This 90-residue minibinder is designed against a PDZ domain-containing protein from Verrucomicrobiota, and it meets the target mainly through one long helix. Every structure here, and every effect on binding, is a structure prediction model's reasonable guess; nothing has been measured.

The target sequence: MSLLIRRAGAQQTVSLRLVPERDFFNAELIRQKLGLQVQELTRELATSMGLPFFGGFVVADVDKDSPAAEARMEKYFVVRGVDNQPARDLVELGRLVHAKRAGESVRLNVIAPPKRGSFGGFREGSVPVKLK

The starting design: SEIIEIILEIIKSLLKAIKKLIKKIKKLKKQKKSKKSKKKIKKYEKEISELQYLQWHLPMYVLISNPKNEEEKKELIRKFSKIYRKLGID

Folding the sequences together gives this model.
């Protein structure tokens, strides 16, 4: 799609490309803002782990010296949402994070892995993380 | 998706084992408390925690490992098949 614009008395043509939401609200945005490398859980895998179904995002890694590392996020945590708002896919997760400015904090709604030697299974909680 | 199918079978077996251990704990808790029964309960709880650890981490490991070729996939399949056999679940 091309737009004709007028700037300082001259005509210019700019090309705009419509971008699907998933090309903007995606795992790379999450990594840029928080330092989390996430992967979306499928229903099948979430169910096998004993999670109630609805989307979730496994933490595949945490970038060194990132806000997520400072907040003590760990590999194998599952993120379910932000500020008590569940995210069903990466687009929703990205939107919730993008709604905040750098320097503001979000509370990631997480599920922590079961600990060895401790009866009780996985644990729900929240982790405050300051955005980059 | 052969790796995912193997993992799901392992998980199904882990869940059966956990359910049996929970039943054993419930039965012991209905009995008169003793040093012997408390020790057995702690043993079963530890076994449950190890099974729950596997229930969480095996699917995660598959998802994150992202095998790049058929040799890496075959190695994962061998590894998980070995775990399945060691659990003694059939």
């Amino acid at each position: 799609m091309s737009l004709l614009i007028r700037r300082a008395g001259a005509q210019q043509t700019v090309s705009l490309r419509l971008v699907p939401e998933r090309d903007f609200f995606n795992a790379e945005l999450i990594r840029q803002k928080l330092g989390l490398q996430v992967q979306e859980l499928t229903r099948e895998l979430a169910t096998s782990m004993g999670l109630p179904f609805f989307g979730g995002f496994v933490v595949a890694d945490v970038d060194k010296d990132s806000p997520a590392a400072e907040a003590r996020m760990e590999k194998y945590f599952v993120v379910r949402g932000v500020d008590n708002q569940p995210a069903r896919d990466l687009v929703e997760l990205g939107r919730l994070v993008h709604a905040k400015r750098a320097g503001e904090s979000v509370r990631l709604n997480v599920i922590a892995p079961p600990k060895r030697g401790s009866f009780g299974g996985f644990r729900e909680g929240s982790v405050p993380v300051k955005l980059k | 998706s052969e790796i995912i199918e193997i993992i799901l079978e392992i998980i199904k077996s882990l869940l059966k084992a956990i359910k049996k251990l929970i039943k054993k704990i419930k039965k012991l808790k209905k009995q008169k408390k003793s040093k012997k029964s408390k020790k057995k309960i702690k043993k079963y709880e530890k076994e449950i925690s190890e099974l729950q650890y596997l229930q969480w981490h095996l699917p995660m490991y598959v998802l994150i490992s992202n095998p790049k070729n058929e040799e890496e996939k075959k190695e994962l399949i061998r590894k998980f098949s070995k775990i399945y056999r060691k659990l003694g679940i059939d």

The main contact surface is the binder's second helix, from Glu45 to Ile64. Near its middle, Trp56 sits in a greasy pocket formed by the target's Met49, Leu51, Val78, Ile111, Pro113, Pro114 and Phe122, and its side chain hydrogen-bonds to the backbone of Tyr76. On one side of it, Ser49, Glu50, Gln52 and Tyr53 face the target's loop from Arg116 to Gly121, with a salt bridge between Glu50 and Arg116. On the other, Met60, Leu63 and Ile64 cover Leu41, Leu45, Val58, Ala60 and Tyr76. The first helix adds Leu8 and Ile11, beside the target's Glu44 and Ser48.

Round 1 combines Q52N, Y53R and W56L. In the starting design, which is the first reference, Gln52 hydrogen-bonds to the backbone of target Gly121, Tyr53 lies against Arg116, and Trp56 fills the pocket. The predicted effect is strongly negative: the model no longer places the binder with any confidence, so there are no new contacts to read. Leucine has neither tryptophan's broad ring nor its hydrogen-bonding group, which may matter here, but the three changes can't be separated. The reference stays.

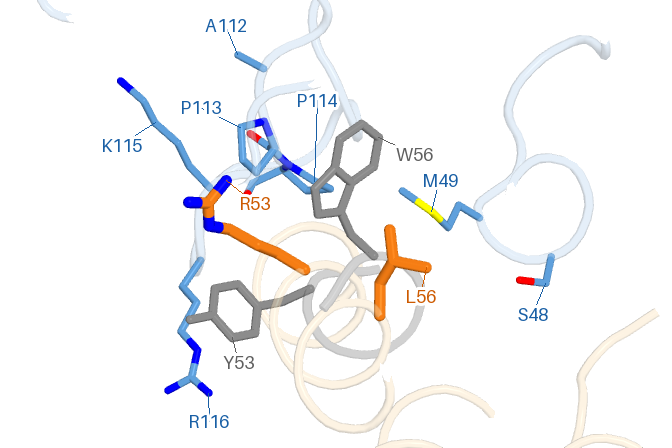
Binder mutations W56L and Y53R, with the old side chains in gray, the new ones in orange and target residues in blue, including Met49, Pro113, Pro114 and Arg116. Only one of the repeated predictions is pictured each time, with dashes for its possible hydrogen bonds; the description keeps to bonds found in a majority of the models.

Round 2 tries Q55F and H57M. Gln55 rests on target Met49, and His57 touches Tyr76 and Pro113. The predicted effect is negative. Both new side chains keep the old contacts, but elsewhere Glu45 loses Phe119, Ser49 loses its hydrogen bond to Gly117, and Glu50 no longer lies against Arg116. The extra greasy bulk may be costing polar contacts further along the helix. The reference is unchanged.

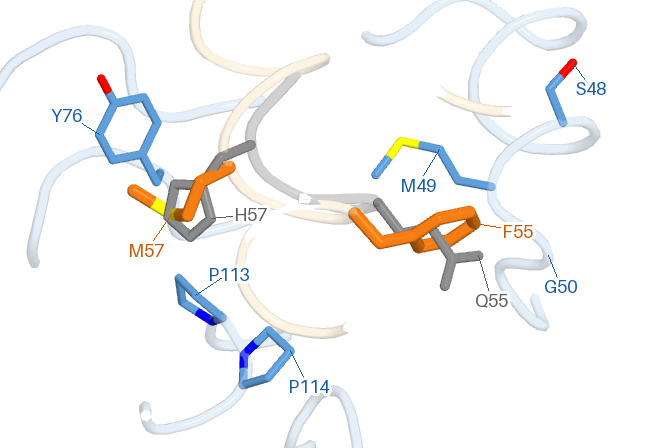
Binder mutations H57M and Q55F beside target residues Met49, Tyr76 and Pro113.

Round 3 brings H57I, L63N and I64L. Leu63 sits among target Leu41, Leu45 and Val58, while Ile64 covers Ala60 and Tyr76. The predicted effect is close to nil, and the reference stays. Asn63 gives up Val58 but hydrogen-bonds to the backbone of Glu40 and Thr42; Leu64 reaches Gln39 and Val58 as well; Ile57 lets go of Pro113. Gains and losses may simply cancel.

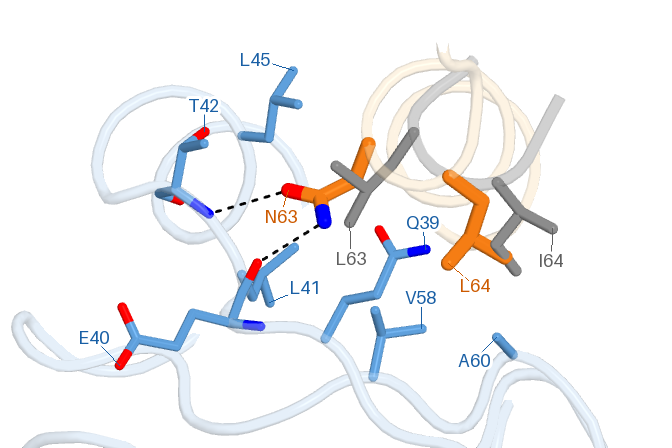
Binder mutations I64L and L63N near target residues Gln39, Glu40, Thr42 and Val58.

Round 4 pairs E45K with L63N. Glu45 lies against target Phe119 near the start of the second helix, and Leu63 is in its greasy patch near the other end. The predicted effect is positive, and this design becomes the new reference. Lys45 still rests on Phe119, while Asn63 now hydrogen-bonds to Gln39 and keeps Leu45, giving up Leu41 and Val58. A polar side chain may suit Gln39, but the contacts don't show how much either mutation contributes.

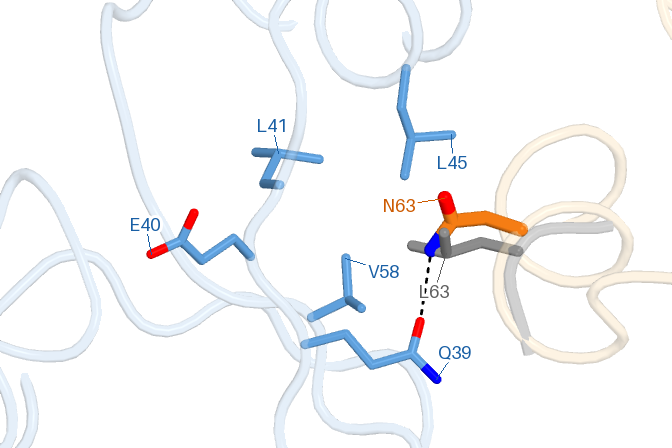
Binder mutation L63N near target residues Gln39, Leu41, Leu45 and Val58.

Round 5 tests W56M and V62L. Trp56 is the pocket residue; Val62 has no steady contact with the target. The predicted effect is strongly negative, and again the model finds no placement it trusts. Methionine is greasy but slimmer, and it can't replace the indole's hydrogen bond, a plausible reason for the loss. The reference holds.

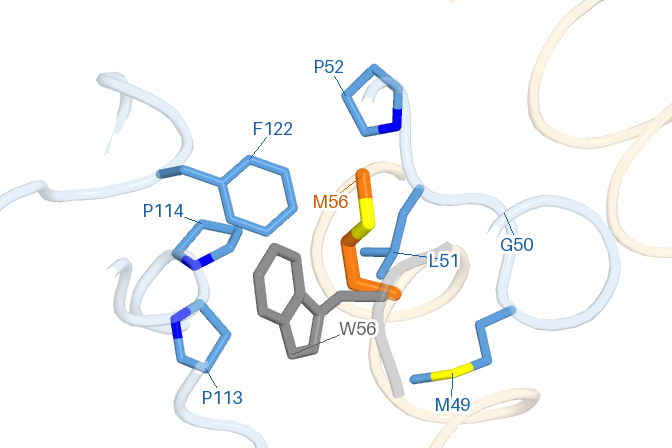
Binder mutation W56M near target residues Met49, Leu51, Pro113, Pro114 and Phe122.

Round 6 puts W56M together with P59G and N66K. Pro59 leans on target Ser48 and Met49, and Asn66, in the loop after the helix, touches nothing steadily. The predicted effect is strongly negative, and the binder shifts on the target. Met56 keeps Met49, Leu51 and Tyr76 but loses the rest of the pocket, Gly59 only grazes its neighbors, and Lys66 finds no partner. The smaller side chains at 56 and 59 probably leave the surface poorly filled. The reference stays as it was.

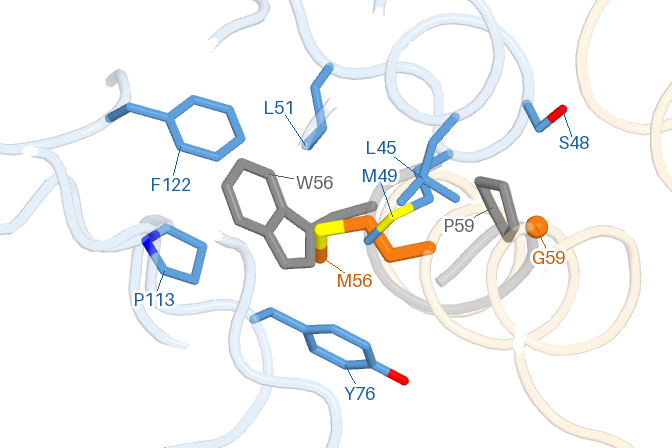
Binder mutations W56M and P59G near target residues Met49, Leu51, Tyr76 and Phe122.

Round 7 changes I48Y, M60G and N63Y. Ile48 covers target Phe119, Met60 sits among Met49, Val58 and Tyr76, and Asn63 bonds to Gln39. The predicted effect is strongly negative, so nothing is carried forward. Tyr48 has no steady contact, Gly60 has only faint ones, and Tyr63 turns to Glu44 and Leu45, without the bond to Gln39. Glycine has no side chain to cover a greasy patch, which may be part of the cost.

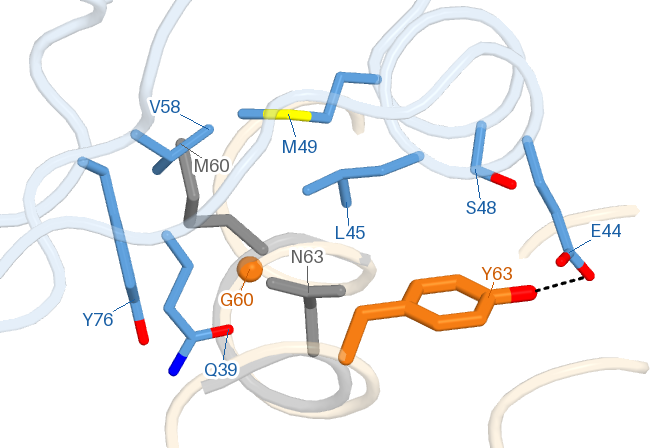
Binder mutations N63Y and M60G near target residues Gln39, Glu44, Leu45, Val58 and Tyr76.

Round 8 alters the side facing the loop, with K46R, E50Q and Q52M. Lys46 grazes target Gly117, Glu50 holds its salt bridge to Arg116, and Gln52 lies on Pro114. The predicted effect is negative, and the reference remains. Arg46 behaves like the lysine, Gln50 merely brushes Gly117, and Met52 has only light contact with Pro114 and Gly121. Ser49 also loses its hydrogen bond to Gly117. Glutamine has no charge to pair with Arg116, a likely contributor.

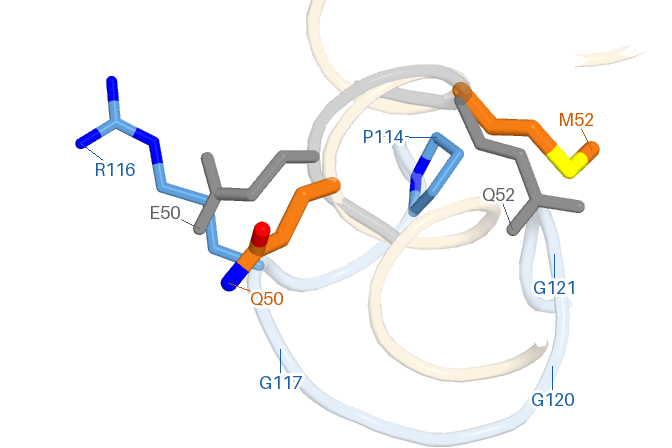
Binder mutations E50Q and Q52M near target residues Pro114, Arg116, Gly117 and Gly121.

Round 9 makes two conservative swaps, I48L and S49T. Ile48 rests on target Phe119; Ser49 hydrogen-bonds to the backbone of Gly117 and touches Ser118. The predicted effect is negative, leaving the reference in place. Leu48 meets Phe119 only lightly, and Thr49 gains contact with Phe119 but loses the hydrogen bond. Threonine's added bulk may disturb a close fit.

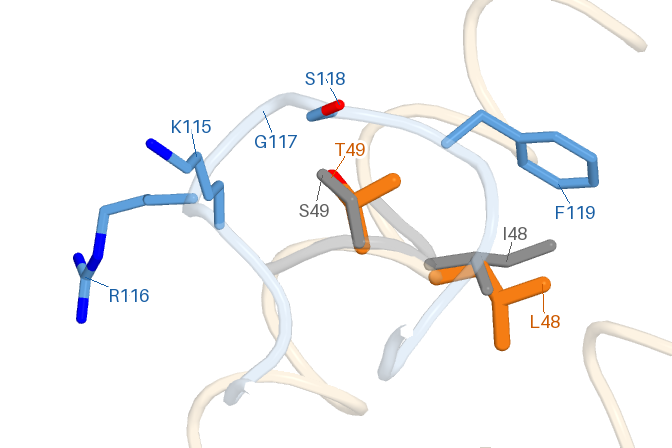
Binder mutations S49T and I48L near target residues Gly117, Ser118 and Phe119.

Round 10 joins I11S, H57V and Y61L. Ile11, on the first helix, lightly touches target Ser48; His57 meets Tyr76 and Pro113; Tyr61 skims Tyr76. The predicted effect is strongly negative, and the reference stands. Ser11 touches Ser48 as lightly as before, Val57 loses Pro113, and Leu61 settles more firmly on Tyr76. Elsewhere, Glu50 loses its contact with Arg116 and Gln55 its contact with Met49. These changes look too modest to explain so large a drop.

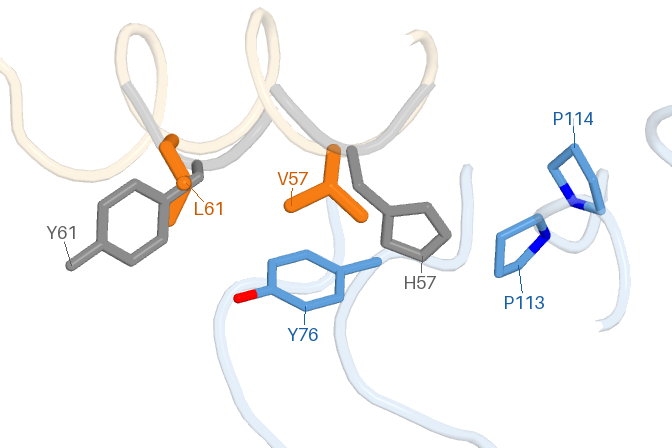
Binder mutations H57V and Y61L near target residues Tyr76, Pro113 and Pro114.

Round 11 introduces K45R, M60K and N63S. Lys45 lies on target Phe119, Met60 on Met49, Val58 and Tyr76, and Asn63 bonds to Gln39. The predicted effect is strongly negative, with no trustworthy placement left, and the reference is kept. Lys60 would bring a positive charge to a largely greasy patch, which is the likeliest problem, though the round doesn't isolate it.

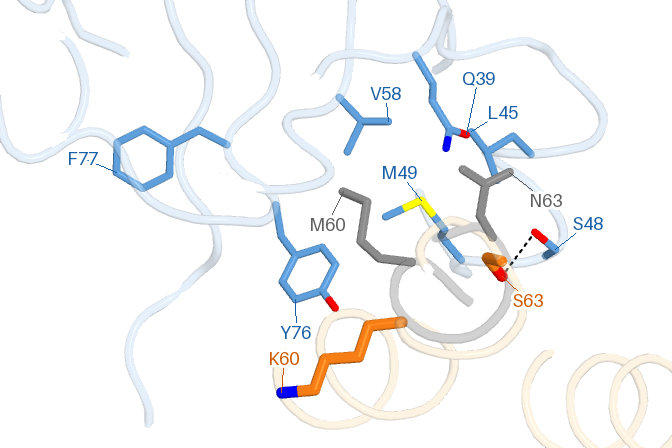
Binder mutations N63S and M60K near target residues Gln39, Met49, Val58 and Tyr76.

Round 12 combines K45L, H57D and I64V. Besides Lys45 on target Phe119 and His57 by Tyr76 and Pro113, it changes Ile64, which covers Val58, Ala60 and Tyr76. The predicted effect is strongly negative; the model again loses confidence in the placement, and the reference doesn't change. Asp57 would put a negative charge beside Tyr76 and Pro113, neither of which can balance it, but the other two mutations may share the blame.

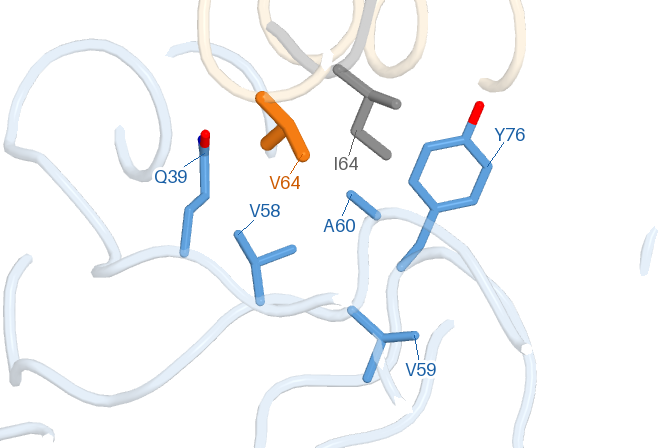
Binder mutation I64V near target residues Val58, Ala60 and Tyr76.

Round 13 carries L15R, K46L and N63V. Leu15, on the first helix, has no steady target contact, Lys46 grazes Gly117, and Asn63 has its bond to Gln39. The predicted effect is positive, and this design becomes the reference. Arg15 hydrogen-bonds to the backbone of target Ser48, Leu46 rests on Gly117, and Val63 covers Leu41 and Val58, giving up Gln39. All three new side chains find a partner, which may be why the set works, though their shares are unknown.

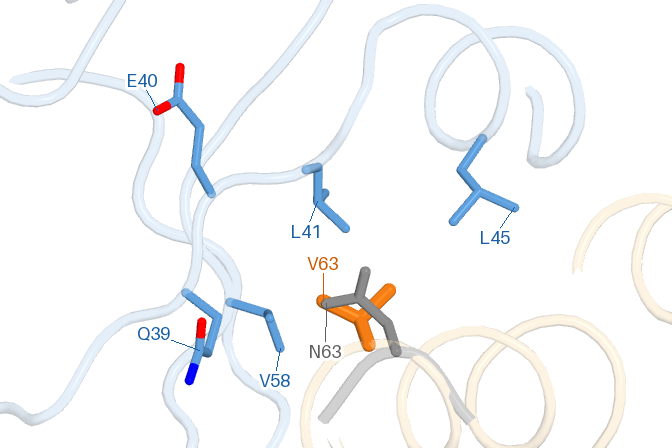
Binder mutation N63V near target residues Gln39, Leu41, Leu45 and Val58.

Round 14 applies I48V and V63P. Ile48 covers target Phe119, and Val63 lies on Leu41 and Val58. The predicted effect is strongly negative, so the reference stays. Val48 keeps Phe119, but Pro63 has no steady contact, and Arg15 loses its bond to Ser48. Proline fits poorly inside a helix, a probable reason for the disruption.

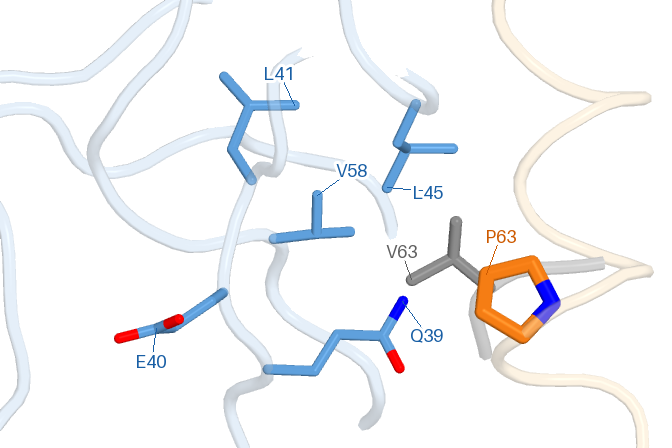
Binder mutation V63P near target residues Leu41, Leu45 and Val58.

Round 15 sets P59G beside M60F. Pro59 touches target Leu45 and Met49; Met60 reaches Leu41, Met49, Val58 and Tyr76. The predicted effect is strongly negative, and the reference is retained. Gly59 makes only faint contact, while Phe60 gains Ala60 and Lys75 but loses Leu41 and Met49. Arg15 also drops its bond to Ser48. Phenylalanine is bulkier and stiffer than methionine, so it may not follow the same surface.

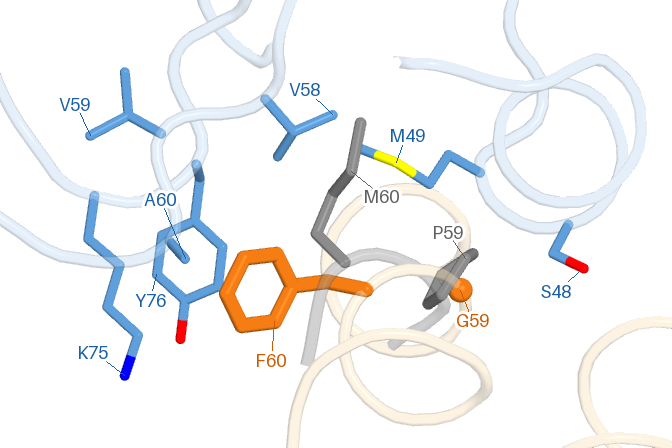
Binder mutations M60F and P59G near target residues Met49, Val58, Ala60, Lys75 and Tyr76.

Round 16 tries I4K and V63Y. Ile4, near the start of the first helix, brushes target Glu44, and Val63 covers Leu41 and Val58. The predicted effect is strongly negative, and the reference is not replaced. Lys4 finds no steady contact despite the opposite charge nearby. Tyr63 moves to Glu44 and Leu45, and Arg15 loses its bond to Ser48. Tyrosine is probably too large for the place valine fills.

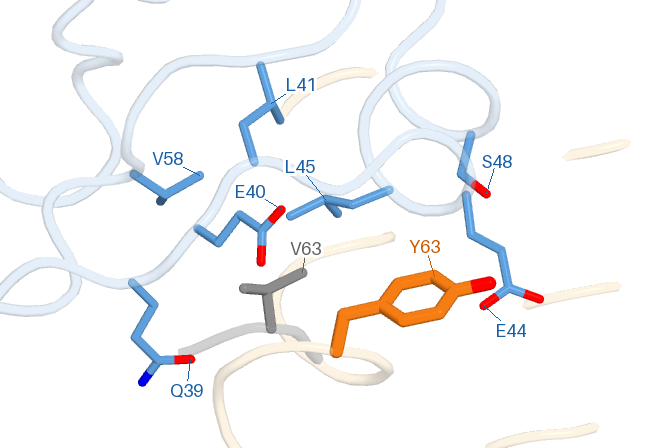
Binder mutation V63Y near target residues Leu41, Glu44, Leu45 and Val58.

The best design overall is therefore the one from round 13, with E45K, L15R, K46L and L63V relative to the start. Its predicted improvement over the starting design is large, and the model is confident of its interface.

The final design: SEIIEIILEIIKSLRKAIKKLIKKIKKLKKQKKSKKSKKKIKKYKLEISELQYLQWHLPMYVVISNPKNEEEKKELIRKFSKIYRKLGID

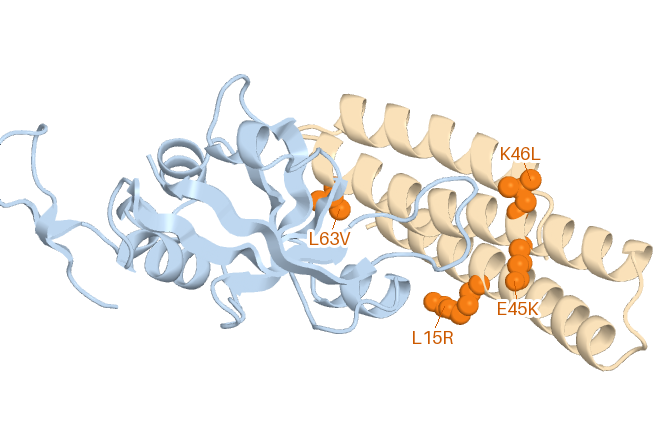
The whole final complex, with the target in pale blue, the binder in pale orange, and the side chains that differ from the start as orange spheres.

What the predictions favor for this target is, first, a tryptophan at 56, in the pocket between Met49 and Phe122. Leucine and methionine there appear only in strongly negative rounds, though always with other mutations. Next to it, Met60 suits the patch around Met49, Val58 and Tyr76; glycine, lysine and phenylalanine all came in losing sets. Position 63 is more forgiving: asparagine and valine both appear in improved designs, while serine, tyrosine and proline appear only in poor ones. A modest side chain that reaches Leu41 and Val58, or bonds to Gln39, seems a sensible choice.

Toward the target's loop, the predictions favor keeping Ile48 on Phe119, a small serine at 49 for the backbone of Gly117, and an acid at 50 for Arg116. Lys45 and Leu46 belong to improved designs, as does Arg15, which reaches the backbone of Ser48 from the first helix. Pro59 is best left alone, since both rounds with glycine there fared badly. The things to avoid are a shrunken side chain in the pocket, a charge set against the greasy patch, and a proline at 63. Because every round changed several residues at once, these remain leads to test one mutation at a time.